# Designing a minibinder for hypoxanthine phosphoribosyltransferase

The site on hypoxanthine phosphoribosyltransferase considered here spans helices, strands and loops, and mixes oily side chains with charged ones. The chemical problem is to fit a 66-residue helical binder to this uneven surface while making up for the water it displaces. All structures and outcomes here are computed predictions, and none comes from an assay.

Target sequence: MQNVHADIESVLFSEDVIRAGIARVGAAVTERFRGRDFTVVSILKGSCIFSADLIRQIPIPLELAFVSASSYGDRTTSGDLEINFFPTGEIEGRNILLVDDILDTGQTMSRLREEFLRRGASEIATCVFLDKPSRRSVELDADFRVLEVEDKFVVGYGLDFAGRYRNLPYVGVLKPEIYGARASVVGEG

Starting binder: MTDEELLDEFEDLINSKESPEEKVDKLVKLPDFFARHRSANADEDFTEAFFDLIDEFFDKLVEEEQ

Predicted complex (target, then binder):
Amino acid sequence: MQNVHADIESVLFSEDVIRAGIARVGAAVTERFRGRDFTVVSILKGSCIFSADLIRQIPIPLELAFVSASSYGDRTTSGDLEINFFPTGEIEGRNILLVDDILDTGQTMSRLREEFLRRGASEIATCVFLDKPSRRSVELDADFRVLEVEDKFVVGYGLDFAGRYRNLPYVGVLKPEIYGARASVVGEG
Amino acid sequence: MTDEELLDEFEDLINSKESPEEKVDKLVKLPDFFARHRSANADEDFTEAFFDLIDEFFDKLVEEEQ
């Protein structure tokens, strides 16, 4: 009964564009890490689809790990951010590629990068599926990016709104009446 | 294999007695598991169930480390 495509105002990045971009970034990562061990650390949970597609475009040995922060939406300035790394183990001496689905403010990525450096990582590189630099609030630039996106409300390819639309094989702009209704319910914003 | 069978295998992995490291290694080697999300006609119900299991998988790993 529900058709998630009906809620999409426009297709911003097609499946073919995404696939080509991931192949391009995968090749670049391969050249960056060729001849060295490295660990891809996927930031949970939105980057799962991107990470899975990305690592299949990196034909050299790598380890895959996951990291989560303490809570969504609670972005205090505290240094007490609770970080869970899976599988558990030593970070010291590792070459790390941090992978996230979207880089907008950069606060989470910046904090994770600092934490892994504090734990003794030898190198930290950053890779994002979508870069939204207009929203940046910290001094951080991604080392690798598949696509740059303007300040639009995007869903698809793992990106969601209210738990929906992750299954879209493309990145689309969500119709304002869909997220505007949510903003109206919240009121003050 | 069917979507239901694949989700059942994922749930079995979540409840297995393997170490967290072994569980993560097996998760990333489920080739059909991640491939199904790229279909233009991907079932939204399957995708929702998949991400619910992802949440459960990592929530349980956090509990096991406590």
């Amino acid at each position: 009964m529900q058709n998630v495509h009906a809620d999409i105002e426009s297709v911003l990045f097609s499946e073919d564009v995404i696939r080509a971009g991931i192949a391009r970034v995968g090749a670049a990562v391969t050249e960056r890490f060729r001849g060295r061990d490295f660990t891809v650390v996927s930031i949970l949970k939105g980057s799962c689809i991107f990470s899975a597609d990305l690592i299949r475009q990196i034909p050299i040995p790598l380890e895959l790990a996951f990291v989560s922060a303490s809570s969504y939406g609670d972005r205090t300035t505290s240094g007490d951010l609770e970080i869970n790394f899976f599988p558990t183990g030593e970070i010291e001496g590792r070459n790390i590629l941090l992978v996230d689905d979207i880089l907008d403010t950069g606060q989470t990525m910046s904090r994770l990068r600092e934490e892994f450096l504090r734990r003794g990582a030898s190198e930290i590189a950053t890779c994002v599926f979508l870069d939204k630099p207009s929203r940046r609030s910290v001094e951080l630039d991604a080392d690798f990016r598949v696509l740059e996106v303007e300040d639009k409300f995007v869903v698809g390819y793992g990106l969601d709104f209210a738990g929906r639309y992750r299954n879209l094989p493309y990145v689309g702009v969500l119709k304002p009446e869909i997220y505007g209704a949510r903003a109206s319910v919240v009121g003050e914003g | 294999m069917t979507d239901e069978e694949l989700l059942d295998e994922f749930e079995d992995l979540i409840n297995s007695k393997e170490s967290p490291e072994e569980k993560v290694d097996k998760l990333v080697k489920l080739p059909d598991f991640f491939a199904r999300h790229r279909s233009a006609n991907a079932d939204e119900d399957f995708t929702e169930a998949f991400f619910d299991l992802i949440d459960e998988f990592f929530d349980k790993l956090v509990e096991e480390e406590q």

The starting binder is the first lead, and the model cannot place it reliably on the target. Each candidate adds one mutation to the current lead and is compared with it.

## Tyrosine in place of Leu61

Problem: Binder Leu61, in helix 3, has no established contacts. What does tyrosine do here?

Solution: The candidate is predicted to bind worse and is set aside. Its placement remains uncertain, so contacts cannot explain why.

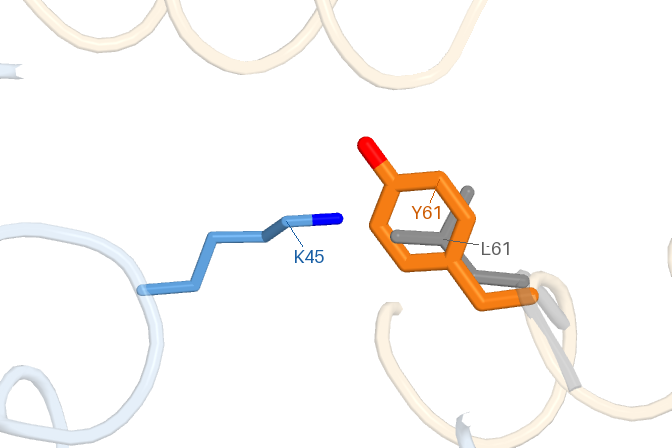
Tyrosine (orange) in place of Leu61 (gray) is shown with target Lys45 (blue), the old binder overlaid on the new pose. The close-ups each come from a single predicted structure, whose polar contacts are dashed; the discussion ignores those that don't recur across predictions.

## Phenylalanine in place of His37

Problem: Binder His37, in helix 2, also has no known partner. How does a nonpolar ring compare?

Solution: The mutation is predicted to be deleterious and is dropped. There is still no dependable binding geometry to interpret.

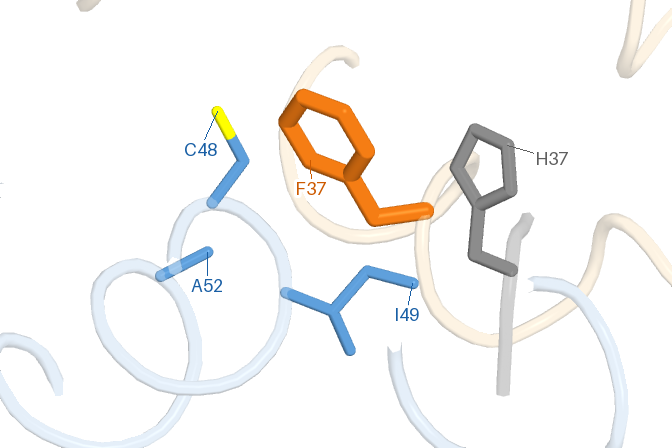
Phenylalanine in place of His37 is shown with target Cys48, Ile49 and Ala52.

## Isoleucine in place of His37

Problem: What about a branched aliphatic side chain at the same binder position?

Solution: This candidate is predicted to bind more weakly, so histidine stays. Neither hydrophobic replacement settles the pose, and the cause is unclear.

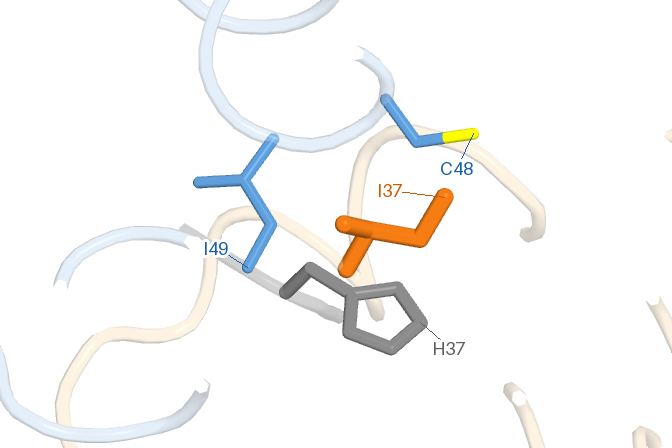
Isoleucine in place of His37 is shown with target Cys48 and Ile49, the old binder overlaid on the new pose.

## Phenylalanine in place of Leu27

Problem: Binder Leu27, in helix 2, has no contacts that can be assigned. What follows from making it aromatic?

Solution: The candidate is predicted to bind better and becomes the current lead. The binder now has a credible pose, with Phe27 against Phe66 on a target strand. The broad ring probably offers a packing surface that helps locate the helix.

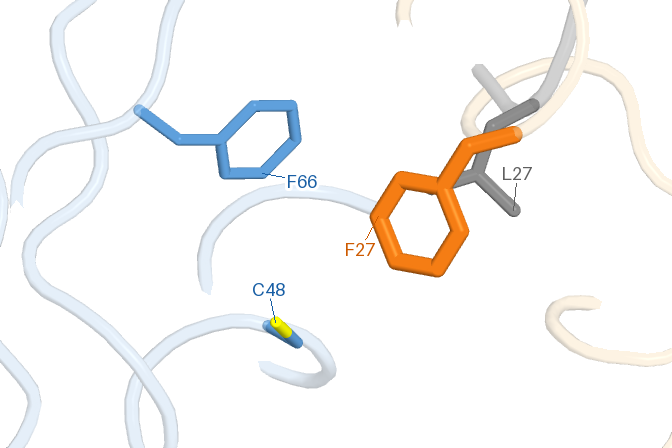
Phenylalanine in place of Leu27 is shown with target Cys48 and Phe66.

## Glutamate in place of Pro20

Problem: Binder Pro20, at the start of helix 2, makes no consistent target contact. How does glutamate fare?

Solution: The mutation is predicted to be beneficial and is carried forward. Glu20 rests against the target loop at Pro87 and Thr88, hydrogen bonding to the backbone and side chain of Thr88. Its carboxylate likely helps by reaching donors that proline's side chain cannot use.

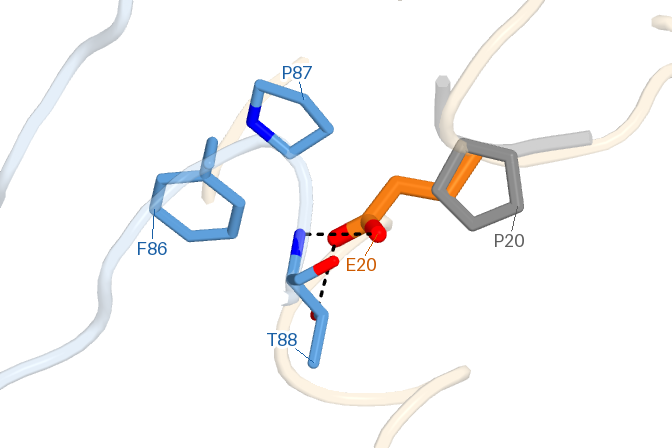
Glutamate in place of Pro20 is shown with target Phe86, Pro87 and Thr88.

## Lysine in place of Asp55

Problem: Binder Asp55, in helix 3, lies against target Lys45 and forms a salt bridge with it. What does reversing the charge do?

Solution: Predicted binding is far weaker, and the lead is unchanged. Lys55 only grazes Lys45. An attractive pair has become two positive charges, which presumably avoid each other.

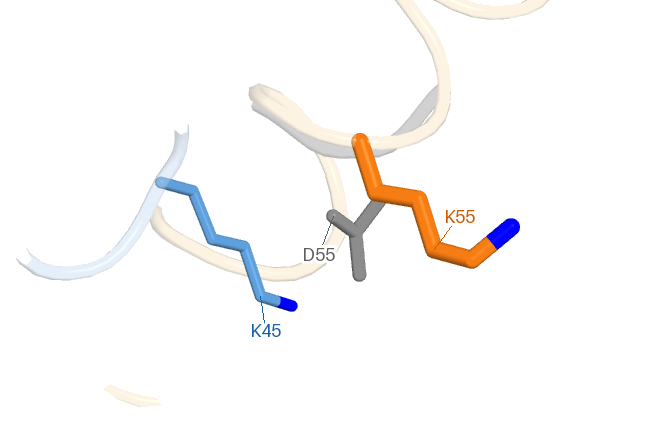
Lysine in place of Asp55 is shown with target Lys45.

## Leucine in place of Phe51

Problem: Binder Phe51, in helix 3, nestles against target Lys45, Ile49 and Arg166. How does the smaller leucine compare?

Solution: The candidate is predicted to bind much worse and is discarded. The model can no longer place the binder reliably, suggesting that the ring anchors the interface.

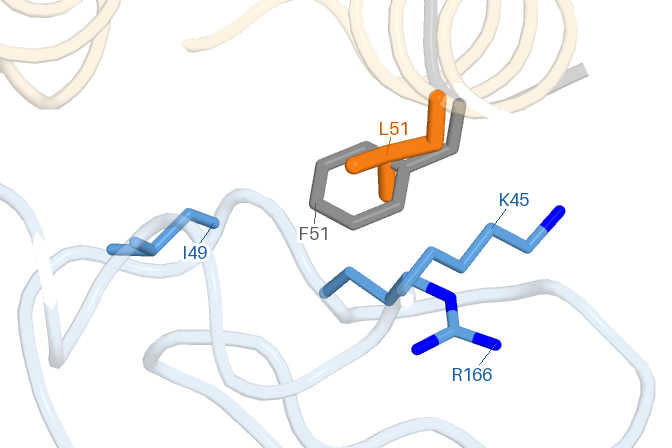
Leucine in place of Phe51 is shown with target Lys45, Ile49 and Arg166.

## Isoleucine in place of Phe51

Problem: What happens when isoleucine faces those same target residues?

Solution: The mutation is predicted to be strongly deleterious, so Phe51 stays. Ile51 reaches only Arg166. Elsewhere, binder Glu20 loses target Pro87, and binder Glu44 loses target Val4. Both aliphatic replacements seem to lack the reach and flat face that let phenylalanine lie against Ile49 and the long basic side chains.

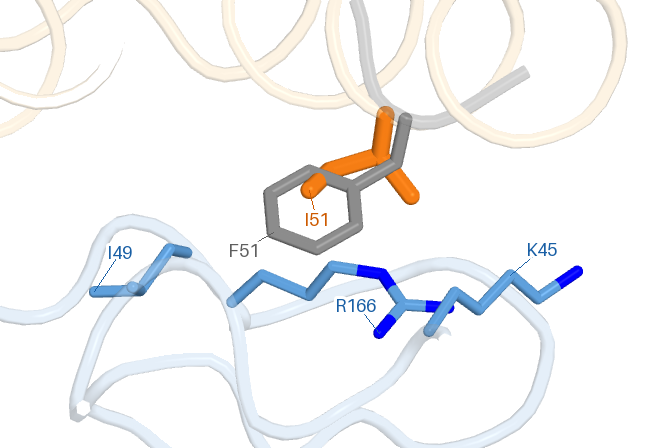
Isoleucine in place of Phe51 is shown with target Lys45, Ile49 and Arg166.

## Arginine in place of Phe34

Problem: Binder Phe34, in helix 2, touches Cys48 and Ala52 on a target helix. What is the effect of arginine?

Solution: This candidate is predicted to bind far more weakly and is not kept. Arg34 gives up those contacts and merely brushes target Arg56. A positive charge probably suits neither the nonpolar patch nor the neighboring arginine.

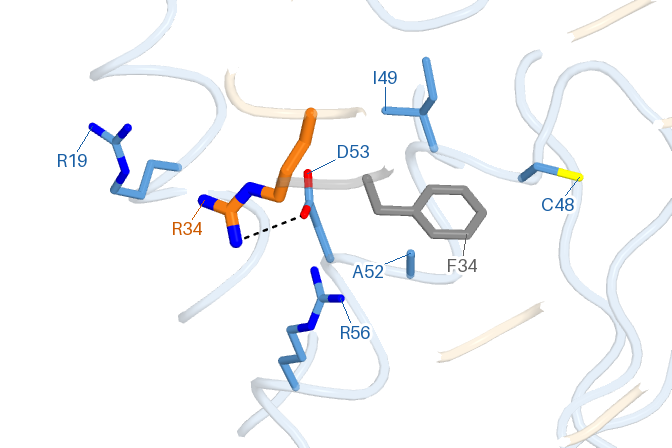
Arginine in place of Phe34 is shown with target residues including Cys48, Ala52, Asp53 and Arg56.

## Leucine in place of Pro31

Problem: Binder Pro31, within helix 2, has no lasting contact with the target. What does leucine change?

Solution: The candidate is predicted to bind much more tightly and takes over as the current lead. Leu31 fits against target Cys48, Ala52 and Phe66. Binder Asp32 gains a salt bridge to target Arg56, while binder Arg36 comes against Arg56 despite their like charges, and binder Phe34 leaves Ala52. Leucine likely fills a hydrophobic space, and removing proline may also let the helix settle differently.

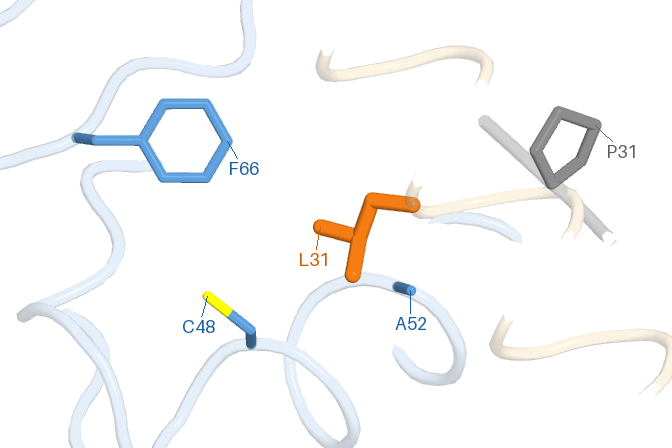
Leucine in place of Pro31 is shown with target Cys48, Ala52 and Phe66, the old binder overlaid on the new pose.

## Threonine in place of Asp32

Problem: Binder Asp32, in helix 2, now pairs with target Arg56. How does uncharged threonine fare?

Solution: A large loss of binding is predicted, so aspartate remains. Thr32 holds no steady contact with the target. Besides forming the salt bridge, aspartate may soften the repulsion between binder Arg36 and target Arg56.

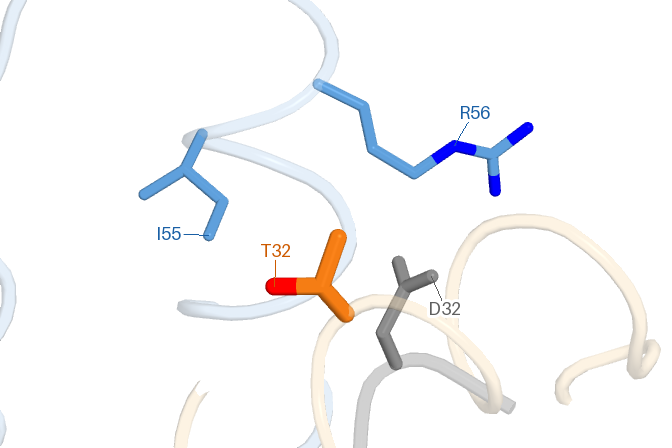
Threonine in place of Asp32 is shown with target Ile55 and Arg56.

## Methionine in place of Ile54

Problem: Binder Ile54, in helix 3, leans on target Cys48. What does a longer, more flexible side chain do?

Solution: The mutation is predicted to be neutral, and the lead keeps isoleucine. Met54 also touches Cys48, so either nonpolar shape appears to serve.

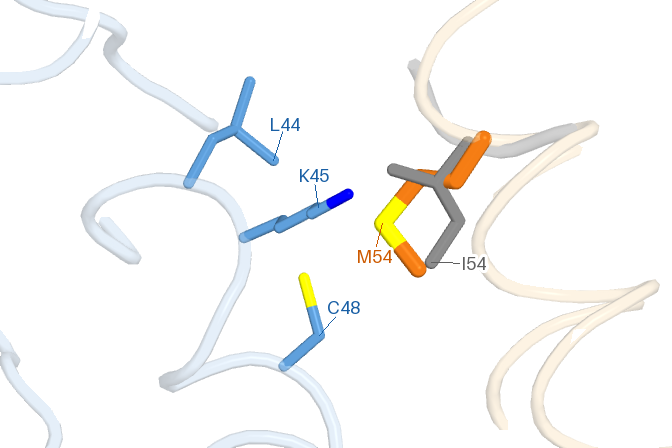
Methionine in place of Ile54 is shown with target Leu44, Lys45 and Cys48.

## Lysine in place of Asp55, with Leu31 present

Problem: Binder Asp55 still contacts target Lys45 through a salt bridge. How does charge reversal play out in the current lead?

Solution: Once more the candidate is predicted to bind far worse and is dropped. Lys55 has no persistent target contact. The agreement across two backgrounds supports a need for negative charge opposite Lys45.

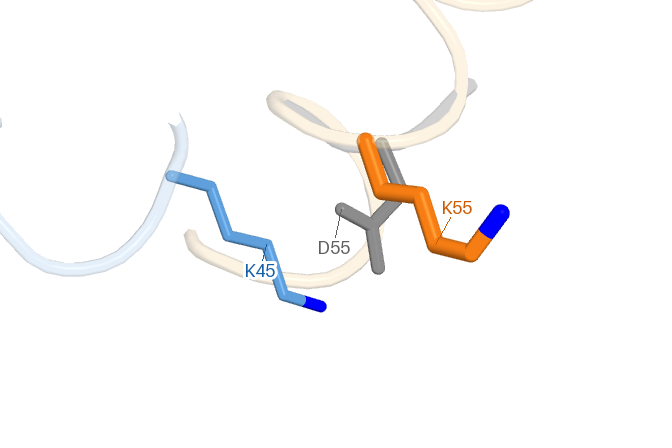
Lysine in place of Asp55 is shown with target Lys45.

## Isoleucine in place of Val62

Problem: Binder Val62, late in helix 3, meets target strand residues Asn84 and Phe86. What does an extra carbon do?

Solution: Predicted binding is about the same, and valine is retained. Ile62 touches the same residues, suggesting room for the added bulk but little use for it.

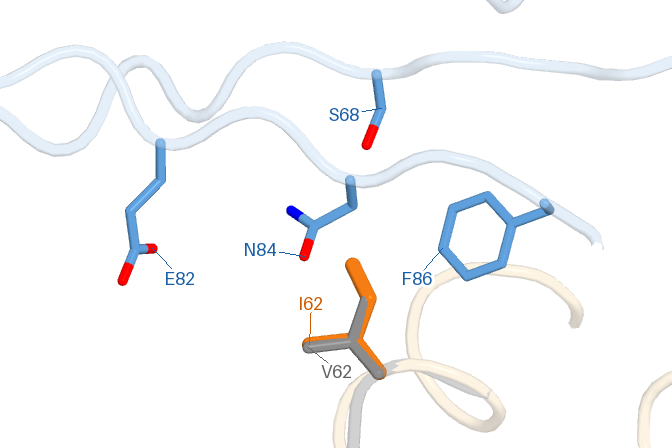
Isoleucine in place of Val62 is shown with target Ser68, Glu82, Asn84 and Phe86.

## Glutamine in place of Leu61

Problem: In the current lead, binder Leu61 sits against target Phe86. How does a polar side chain of similar size compare?

Solution: The mutation is predicted to be highly deleterious and is left out. Gln61 still touches Phe86, and binder Val24 now does too, so lost contacts do not explain the result. The amide may be a poorer partner for the ring. Tyrosine also brought a polar group here, though its pose was uncertain.

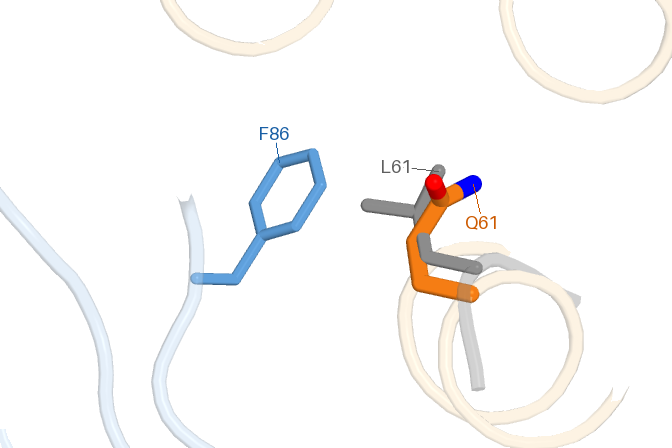
Glutamine in place of Leu61 is shown with target Phe86.

## Glutamine in place of Phe58

Problem: Binder Phe58, in helix 3, is wedged among target Leu44, Phe66 and Phe86. What happens with glutamine?

Solution: The candidate is predicted to bind much more weakly, and the lead stands. Gln58 keeps Leu44 and meets target Ser68 but loses both target rings. Binder Val24 picks up Phe86, which apparently cannot make up for the lost aromatic packing.

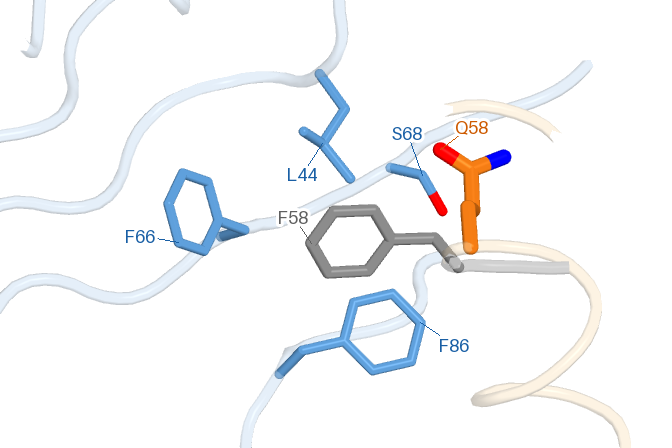
Glutamine in place of Phe58 is shown with target Leu44, Phe66, Ser68 and Phe86.

## The resulting design

The best design overall has glutamate in place of Pro20, phenylalanine in place of Leu27 and leucine in place of Pro31. It is predicted to bind far better than the starting binder, with a confidently modelled interface.

Final binder: MTDEELLDEFEDLINSKESEEEKVDKFVKLLDFFARHRSANADEDFTEAFFDLIDEFFDKLVEEEQ

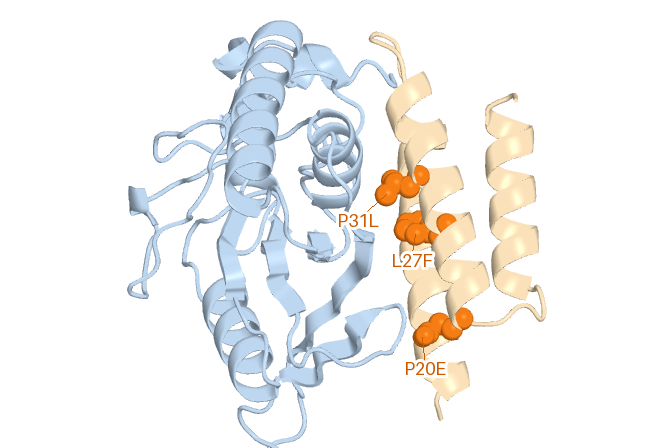
The whole final complex shows the target in pale blue, the binder in pale orange and the mutated side chains as orange spheres.

## What this target wants from a binder

The predictions favor a hydrophobic center formed by binder helices 2 and 3. Aromatic rings at binder positions 27 and 58 meet target Phe66, while leucine at 31 links that residue's surface to Cys48 and Ala52. Binder Phe51 lies against target Lys45, Ile49 and Arg166, Phe34 now rests on Ile49, and Leu61 covers Phe86. Binder positions 54 and 62 tolerate the conservative nonpolar swaps tried.

Around this center, the predictions favor acidic side chains with specific partners: binder Asp55 with target Lys45, Asp32 with Arg56, and Glu20 with Thr88. Binder Glu44 also pairs with target Arg164, although no candidate tests its importance.

On the binder, they argue against proline at 20 or 31, positive charge at 34 or 55, loss of the acid at 32, leucine or isoleucine at 51, and glutamine at 58 or 61.